The target was the Hpt domain protein from Marinomonas.

Target sequence: MTSTAKQFDYHDFKWRLGENTELMKVVVSEFLNEAYSFLEAIEDEVTAKNWNQVAPLAHKVKGASSEVSSLYLPSLAKKLELAARDELVDEVLLYKADLKKHFDALAEEMRVEFDL

Starting binder: SSEAEEKGVPPTEEEAKRARAIAEEFKEVLKEAKELAEKSGVENDPRVKRYLKGMELIIEGLEKTGHKQRIEDYVRPFKRLERLLKERIKELLQ

Backbone model:
């Protein structure tokens, strides 16, 4: 709110869900749990060097984060997905780190916004 | 038409009919999901309750908006909540 870069478009997300703040809270709560699980799985697959398993997980993060109007996660997840498919290891490591950093910031903003 | 017009424009008759039809389909899905949770003995699990409540709220939203763009914004979370519900029930029965 004060000095942090905005991580999601609250107004767009609210409009998407018909101004229903109770529904927004449900959707955000499940997004945070599911995206965290996908990111942990990505970390495990990267550690195991299973690049072909990283791409579908990144694709799921892209879809889920788009549905909550995340400003940064969809493009970072797409970059990770493509890098993993091409087995560009340095890019996978870079985008994985950027994705985690922005997810952590997004999660904090959402927990504050929705009192989670 | 423009994005501003979409957000402020009442739905066409065809769009409203489609949204109501999807809401009716989702009511049947919700009814079956509630029956499954009850039959499985897990209807009081906090996550099961939350998923079912979210599905109810989406159906209410579809009945109120009827707009095609808002239809898609409701369909995806409904499907996600349905999947999460089924996964949770399986987890609780293991």
């Amino acid at each position: 709110m004060t000095s942090t870069a905005k991580q999601f478009d609250y107004h767009d997300f609210k409009w998407r869900l018909g101004e229903n703040t109770e529904l927004m809270k449900v959707v955000v709560s499940e997004f945070l749990n599911e995206a965290y699980s996908f990111l942990e799985a990505i970390e495990d697959e990267v550690t195991a060097k299973n690049w072909n398993q990283v791409a579908p997980l990144a694709h799921k993060v892209k879809g889920a984060s788009s549905e909550v109007s995340s400003l940064y996660l969809p493009s970072l997840a797409k970059k990770l997905e493509l890098a993993a498919r091409d087995e560009l290891v340095d890019e996978v490591l870079l985008y994985k780190a950027d994705l985690k950093k922005h997810f952590d910031a997004l999660a904090e903003e959402m927990r504050v916004e929705f009192d989670l | 038409s423009s994005e501003a017009e979409e957000k402020g424009v009442p739905p066409t008759e065809e769009e409203a009919k489609r949204a109501r039809a999807i809401a009716e389909e989702f009511k049947e899905v919700l009814k079956e999901a509630k029956e499954l949770a009850e039959k499985s003995g897990v209807e009081n699990d906090p996550r099961v309750k939350r998923y079912l409540k979210g599905m109810e709220l989406i159906i209410e939203g579809l009945e109120k908006t009827g707009h095609k763009q808002r239809i898609e914004d409701y369909v995806r979370p409904f499907k996600r909540l349905e999947r999460l519900l089924k996964e949770r029930i399986k987890e609780l029965l293991q």

All structures and outcomes here came from computation, and none was measured by experiment.

## Trial 1: Leu57 and Arg76

The binder with Leu57 to Val and Arg76 to Glu was predicted to lose much of its affinity. Leu57, in helix 3, had rested against the target's Glu22 and Leu23, and Arg76, in helix 4, against its Glu67. The variant could not be placed reliably, perhaps because valine reaches less far and glutamate repels glutamate.

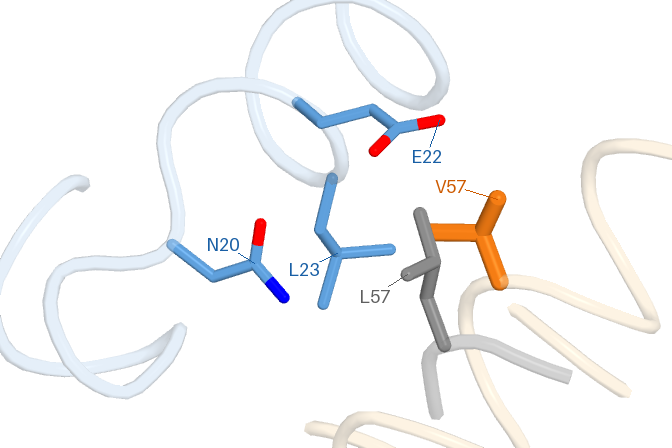
Leu57 to Val near Asn20, Glu22 and Leu23, with the old side chain gray, the new one orange and target residues blue. The close-ups each come from a single predicted structure, whose polar contacts are dashed; the text counts only contacts that most of the models share.

## Trial 2: Leu57 and Arg83

Leu57 to Gln with Arg83 to Gln made a far poorer predicted binder, with no dependable binding mode. Glutamine would put a polar group beside the target's Leu23 and remove helix 4's salt bridge from position 83 to its Glu34.

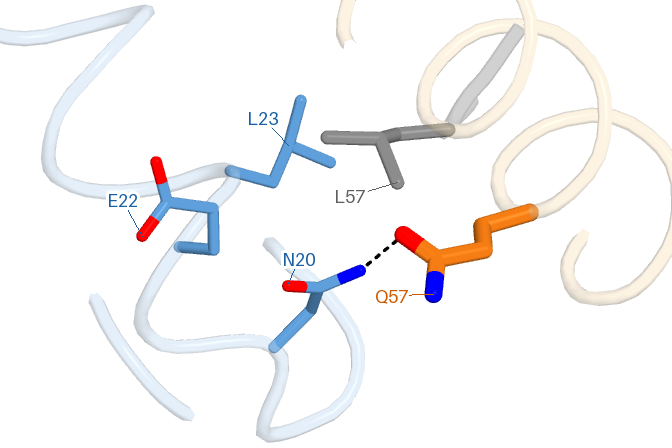
Leu57 to Gln near the target's Asn20, Glu22 and Leu23.

## Trial 3: Ile58 and Leu84

With Ile58 to Asp and Leu84 to His, predicted affinity fell sharply. Ile58 had touched the target's Leu23, and Leu84 its Glu30. The new arrangement was uncertain, but burying a charge against leucine would probably be costly.

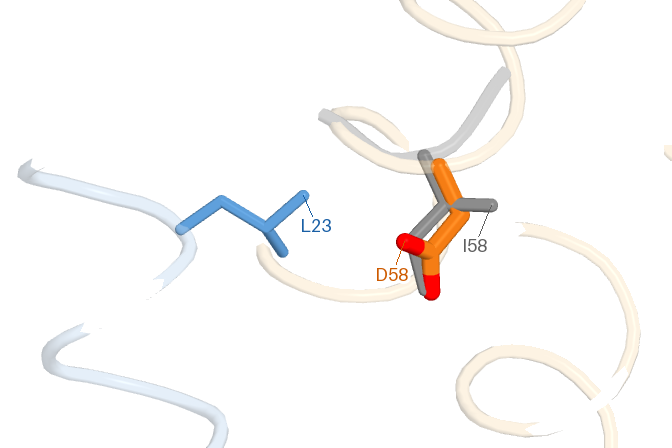
Ile58 to Asp by the target's Leu23, with the variant laid onto the earlier pose.

## Trial 4: Arg70 and Arg80

The variant with Arg70 to Phe and Arg80 to His was expected to bind far more weakly, and had no clear placement. Arg70, in a loop, had only grazed the target's Trp15. Arg80, in helix 4, had lain against the target's Ala64 and formed salt bridges with its Glu34 and Glu67, which a shorter, mostly neutral histidine would struggle to replace.

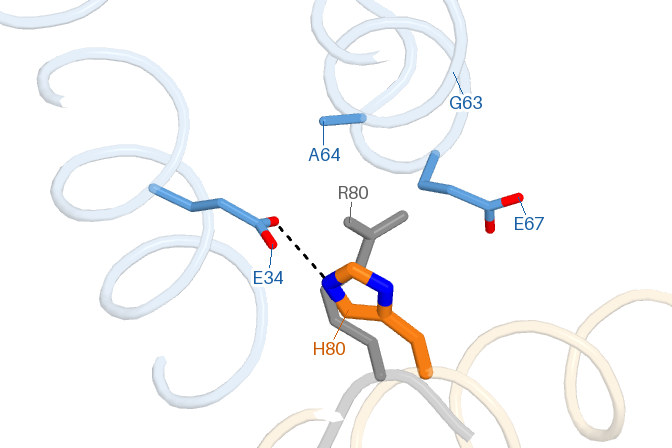
Arg80 to His among the target's Glu34, Gly63, Ala64 and Glu67.

## Trial 5: Arg70 and Arg80

Arg70 to Leu with Arg80 to Tyr made the modelled binder far poorer. Again no trustworthy complex emerged. Tyrosine offers no positive charge to the target's glutamates, although the loop substitution may also have contributed.

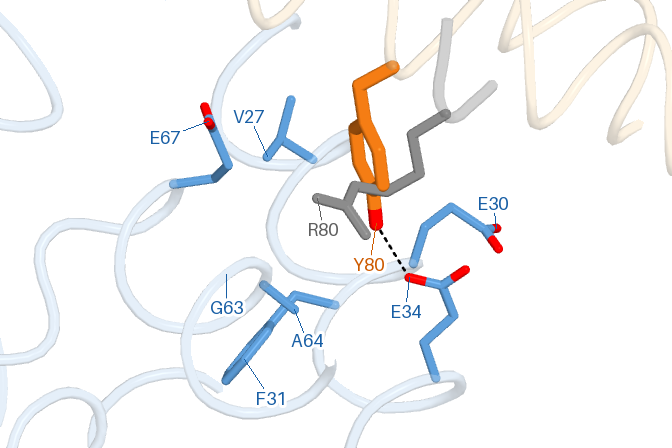
Arg80 to Tyr near the target's Glu30, Glu34, Ala64 and Glu67.

## Trial 6: Arg70 and Pro77

With Arg70 to Ala and Pro77 to Lys, computed affinity fell. Ala70 stayed at the fringe of the interface. Where proline had made only glancing contact from helix 4, Lys77 pressed against the target's Leu17 and Val27 and formed a salt bridge with its Glu67. These added contacts did not explain the decline.

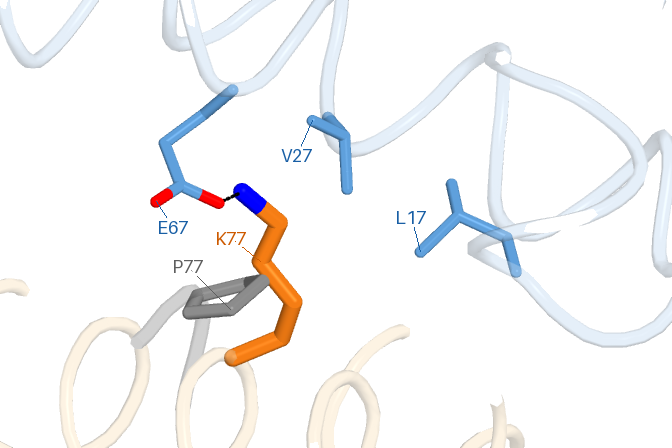
Pro77 to Lys beside the target's Leu17, Val27 and Glu67.

## Trial 7: Arg50 and Asp73

The variant with Arg50 to Tyr and Asp73 to Tyr was predicted to lose a great deal of affinity. Tyr50, in helix 3, met the target's Val26 and Ser29, and Tyr73, in helix 4, its Trp15 and Arg16. The rings apparently did not compensate for the lost salt bridges, from Arg50 to the target's Glu30 and from Asp73 to its Arg16.

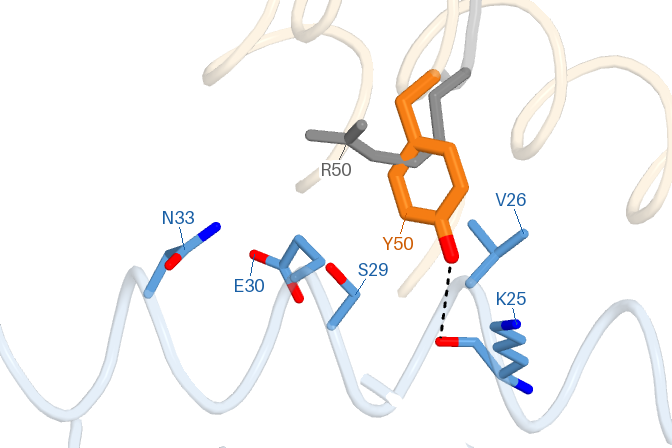
Arg50 to Tyr near the target's Val26, Ser29 and Glu30.

## Trial 8: Lys7 and Arg76

Relative to the current lead, still the starting design, Lys7 to Glu with Arg76 to Leu gave a poorer predicted binder. Position 7, in helix 1, lost its contact with the target's Trp15, and Leu76 only brushed its Glu67. Both substitutions removed positive charge facing a largely acidic surface.

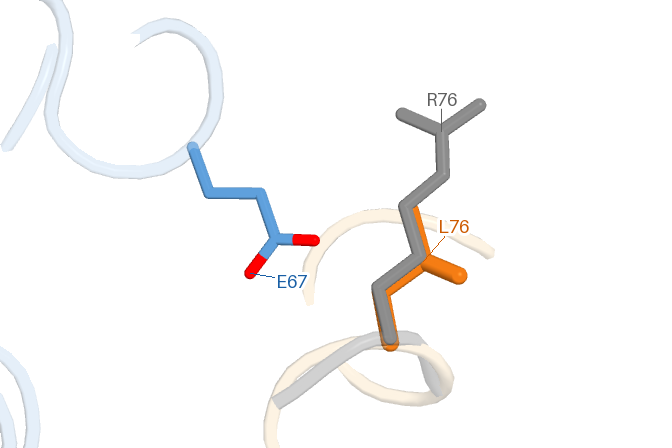
Arg76 to Leu beside the target's Glu67.

## Trial 9: Tyr74 and Arg80

With Tyr74 to Pro and Arg80 to Met, modelled affinity dropped steeply, leaving no credible pose. Tyr74 had lain against the target's Leu17 and hydrogen-bonded to the backbone of its Gly18. Proline could not make that bond and might distort helix 4, while methionine cannot form salt bridges.

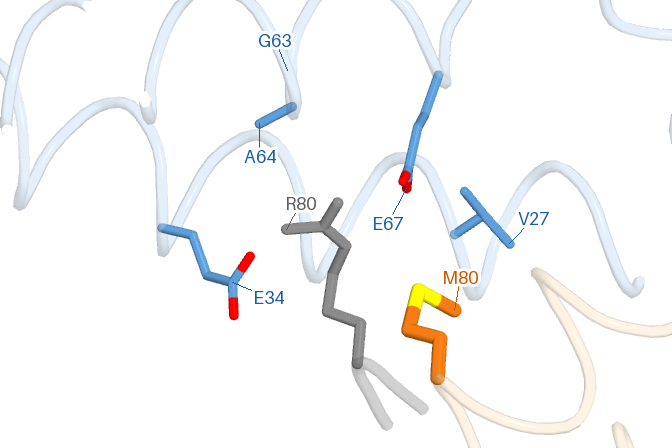
Arg80 to Met near the target's Glu34, Ala64 and Glu67.

## Trial 10: Arg50 and Arg70

The variant with Arg50 to Ser and Arg70 to Tyr was expected to bind much more weakly. Serine probably could not reach the target's Val26 and Glu30 as arginine had, but without a reliable complex the cause stayed open.

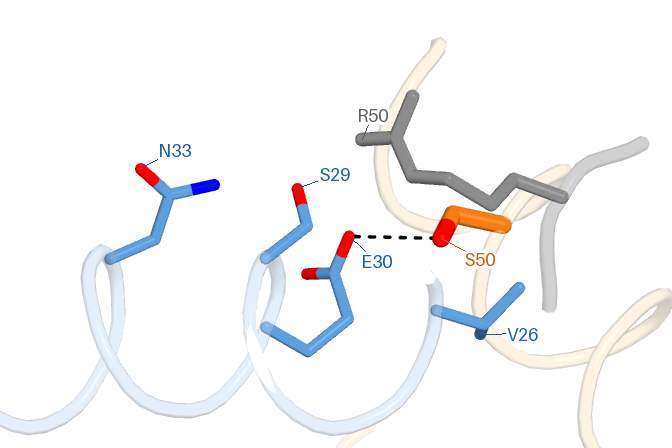
Arg50 to Ser near the target's Val26, Ser29, Glu30 and Asn33.

## Trial 11: Lys7 and Gln69

Lys7 to Glu with Gln69 to Arg made a poorer predicted binder. In the loop, Arg69 kept glutamine's contact with the target's Trp15, whereas Glu7 again made no lasting contact. That recurrence cast suspicion on Glu7, though it was never tested alone.

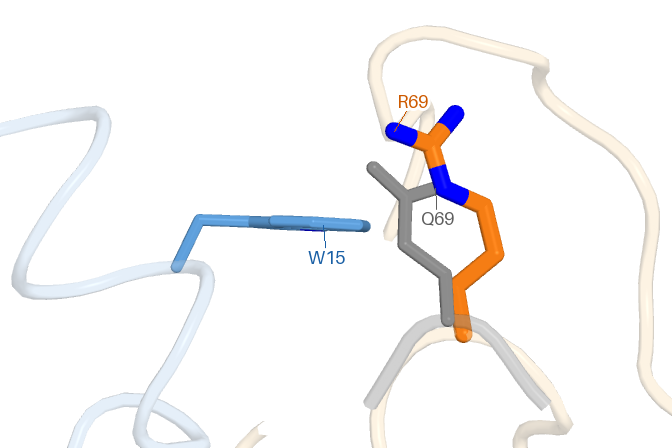
Gln69 to Arg beside the target's Trp15.

## Trial 12: Arg50 and Arg80

With Arg50 to Met and Arg80 to Leu, computed affinity fell a long way. The binder adopted a different pose, with Met50 against the target's Val27 and Glu30, and Leu80 skimming its Arg16 and Leu17. The lost salt bridges may have helped hold the original orientation.

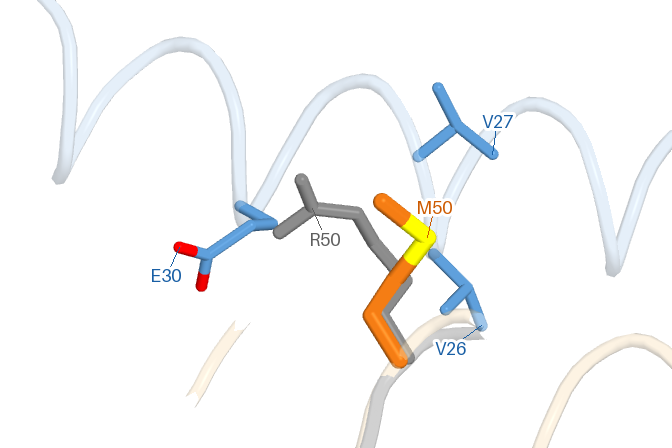
Arg50 to Met near the target's Val26, Val27 and Glu30, with the old binder laid onto the new pose.

## Trial 13: Tyr74 and Arg83

The variant with Tyr74 to Trp and Arg83 to Met was predicted to lose much of its affinity. Trp74 still covered the target's Leu17 but lacked the hydrogen bond to its Gly18, and Met83 lost contact with its Glu34. Either change could have been responsible.

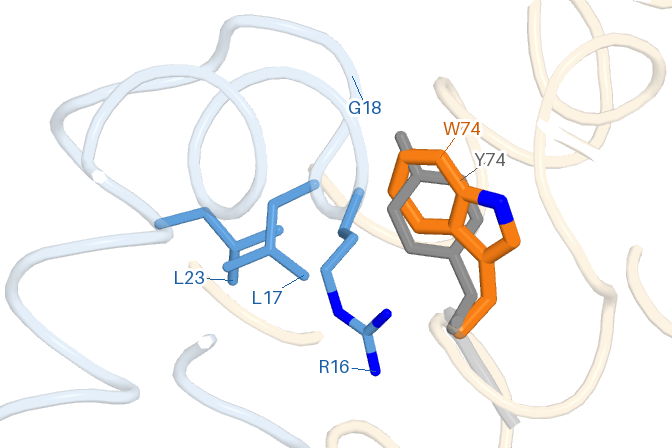
Tyr74 to Trp near the target's Arg16, Leu17, Gly18 and Leu23.

## Trial 14: Lys7 and Lys53

Lys7 to Arg with Lys53 to Arg made a better predicted binder. Arg7 kept the contact with the target's Trp15 and added a salt bridge to its Asp12. In helix 3, Arg53 turned a faint contact with the target's Glu22 into a salt bridge. Arginine's longer reach and broad charged tip probably suited these carboxylates. Both substitutions were carried forward in the current lead.

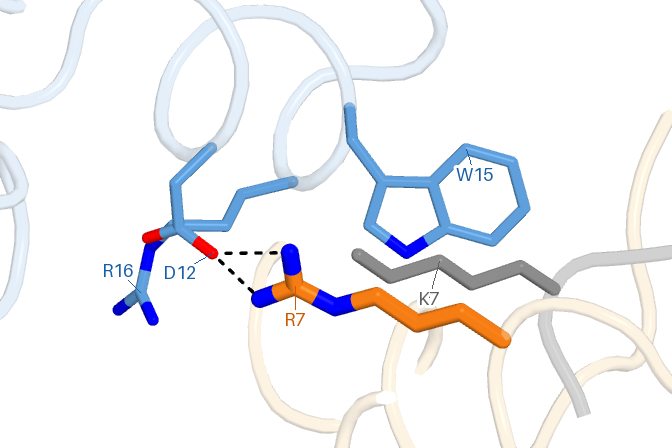
Lys7 to Arg beside the target's Asp12, Trp15 and Arg16.

## Trial 15: Leu57 and Arg70

With Leu57 to Ala and Arg70 to Met, predicted affinity fell far below the current lead's, and the pose became uncertain. Arg70 had by now settled against the target's Trp15, so its replacement may have mattered. Still, every Leu57 replacement had accompanied a large loss, suggesting that the target's Leu23 needed a full-sized hydrophobic partner.

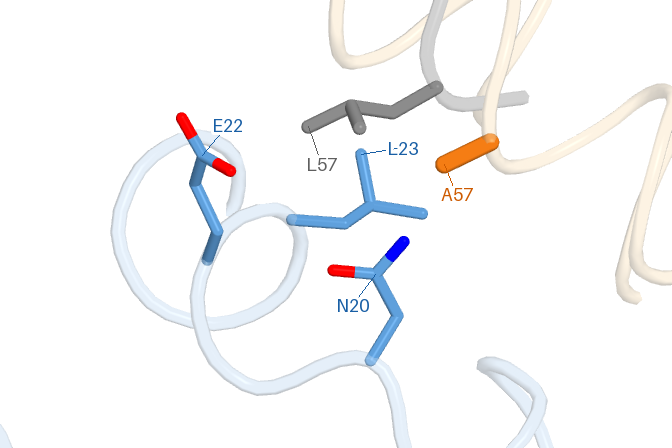
Leu57 to Ala near the target's Asn20, Glu22 and Leu23.

## Trial 16: His67 and Leu84

The variant with His67 to Asn and Leu84 to Ala was predicted to gain affinity. The binder's loop position 67 had no persistent target contact before or after. Ala84 still touched the target's Glu30, now joined by the binder's Leu81, so the smaller side chain may have let helix 4 sit closer. The gain came despite losing Arg50's salt bridge and Tyr74's hydrogen bond to the target. This variant became the current lead, with both substitutions kept.

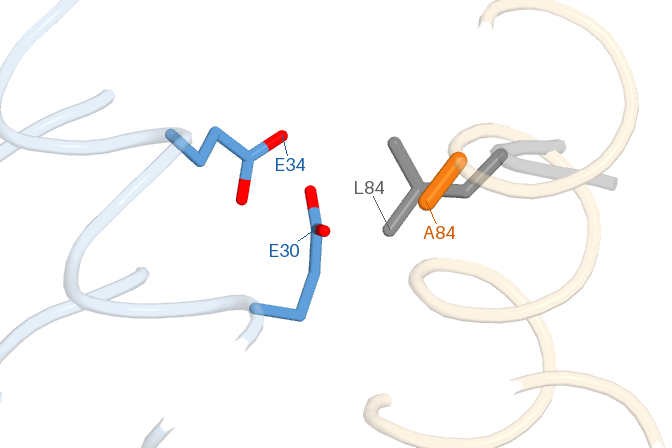
Leu84 to Ala near the target's Glu30 and Glu34.

## Trial 17: Pro77 and Arg80

Relative to the current lead, Pro77 to Gly with Arg80 to Lys gave a roughly equivalent predicted binder. Gly77 gave up only light contacts, and Lys80 preserved the salt bridges to the target's Glu34 and Glu67, suggesting that charge and reach mattered more than arginine itself. Small contact gains and losses elsewhere may have offset one another. Neither substitution was kept.

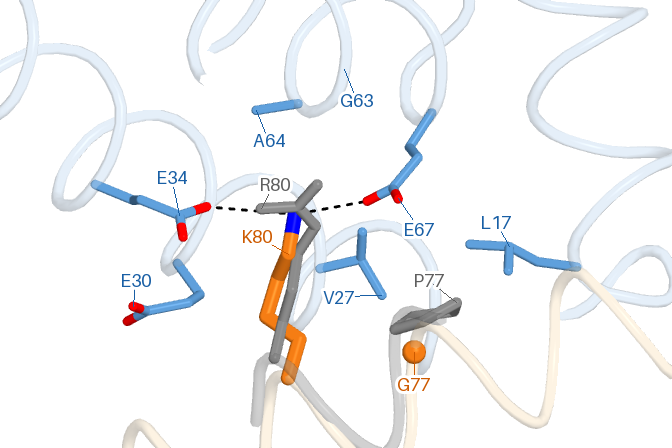
Arg80 to Lys and Pro77 to Gly near the target's Leu17, Val27, Glu34 and Glu67.

## Trial 18: Arg80 and Leu81

With Arg80 to His and Leu81 to Ser, modelled affinity fell sharply. His80 traded its salt bridges for hydrogen bonds to the target's Glu30 and Glu34. Ser81 also hydrogen-bonded to that Glu30, but gave up leucine's contact with the target's Val26. Elsewhere, Arg76 gained a salt bridge, Arg7 lost one and Tyr51 lost its hydrogen bond. The new bonds were apparently poor compensation.

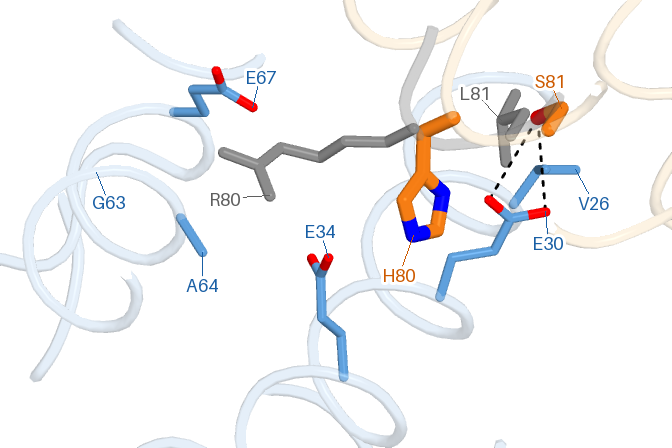
Arg80 to His and Leu81 to Ser near the target's Val26, Glu30, Glu34 and Glu67.

## What the predictions favored

The best design came from trial 16 and carried Lys7 to Arg, Lys53 to Arg, His67 to Asn and Leu84 to Ala. Its interface was modelled with confidence, and it was predicted to bind far better than the start.

Final binder: SSEAEERGVPPTEEEAKRARAIAEEFKEVLKEAKELAEKSGVENDPRVKRYLRGMELIIEGLEKTGNKQRIEDYVRPFKRLERALKERIKELLQ

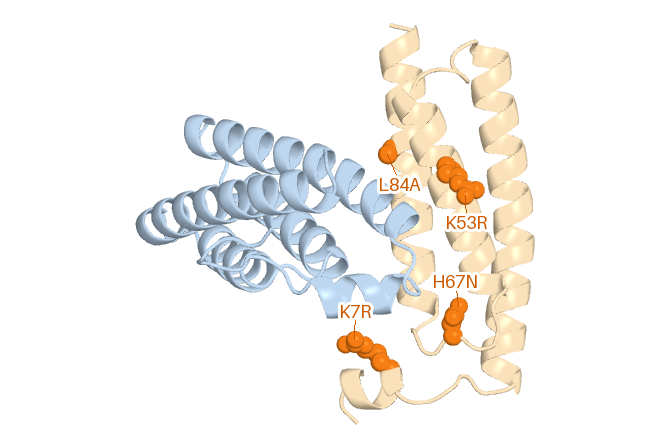
The final complex, with the target pale blue, the binder pale orange and the substituted side chains as orange spheres.

Because substitutions came in pairs, individual roles remained inferences. The predictions favored long, positive side chains facing the target's acids: arginine or lysine at 80 for Glu34 and Glu67, and arginines at 7 for Asp12, 53 for Glu22, 76 for Glu67 and 83 for Glu34. The binder's Asp73 supplied the opposite charge for the target's Arg16.

They also favored a hydrophobic center, with the binder's Leu57, Ile58 and Tyr74 covering the target's Leu23 and Leu17, and Leu81 and Arg50 lying against its Val26. Beside the target's Glu30, the best design had a hydrogen bond from Tyr51 and a small residue at 84. The changes to avoid were removing the charge at 80, shrinking the hydrophobic residues or making them polar, and placing acids at 7 or 76.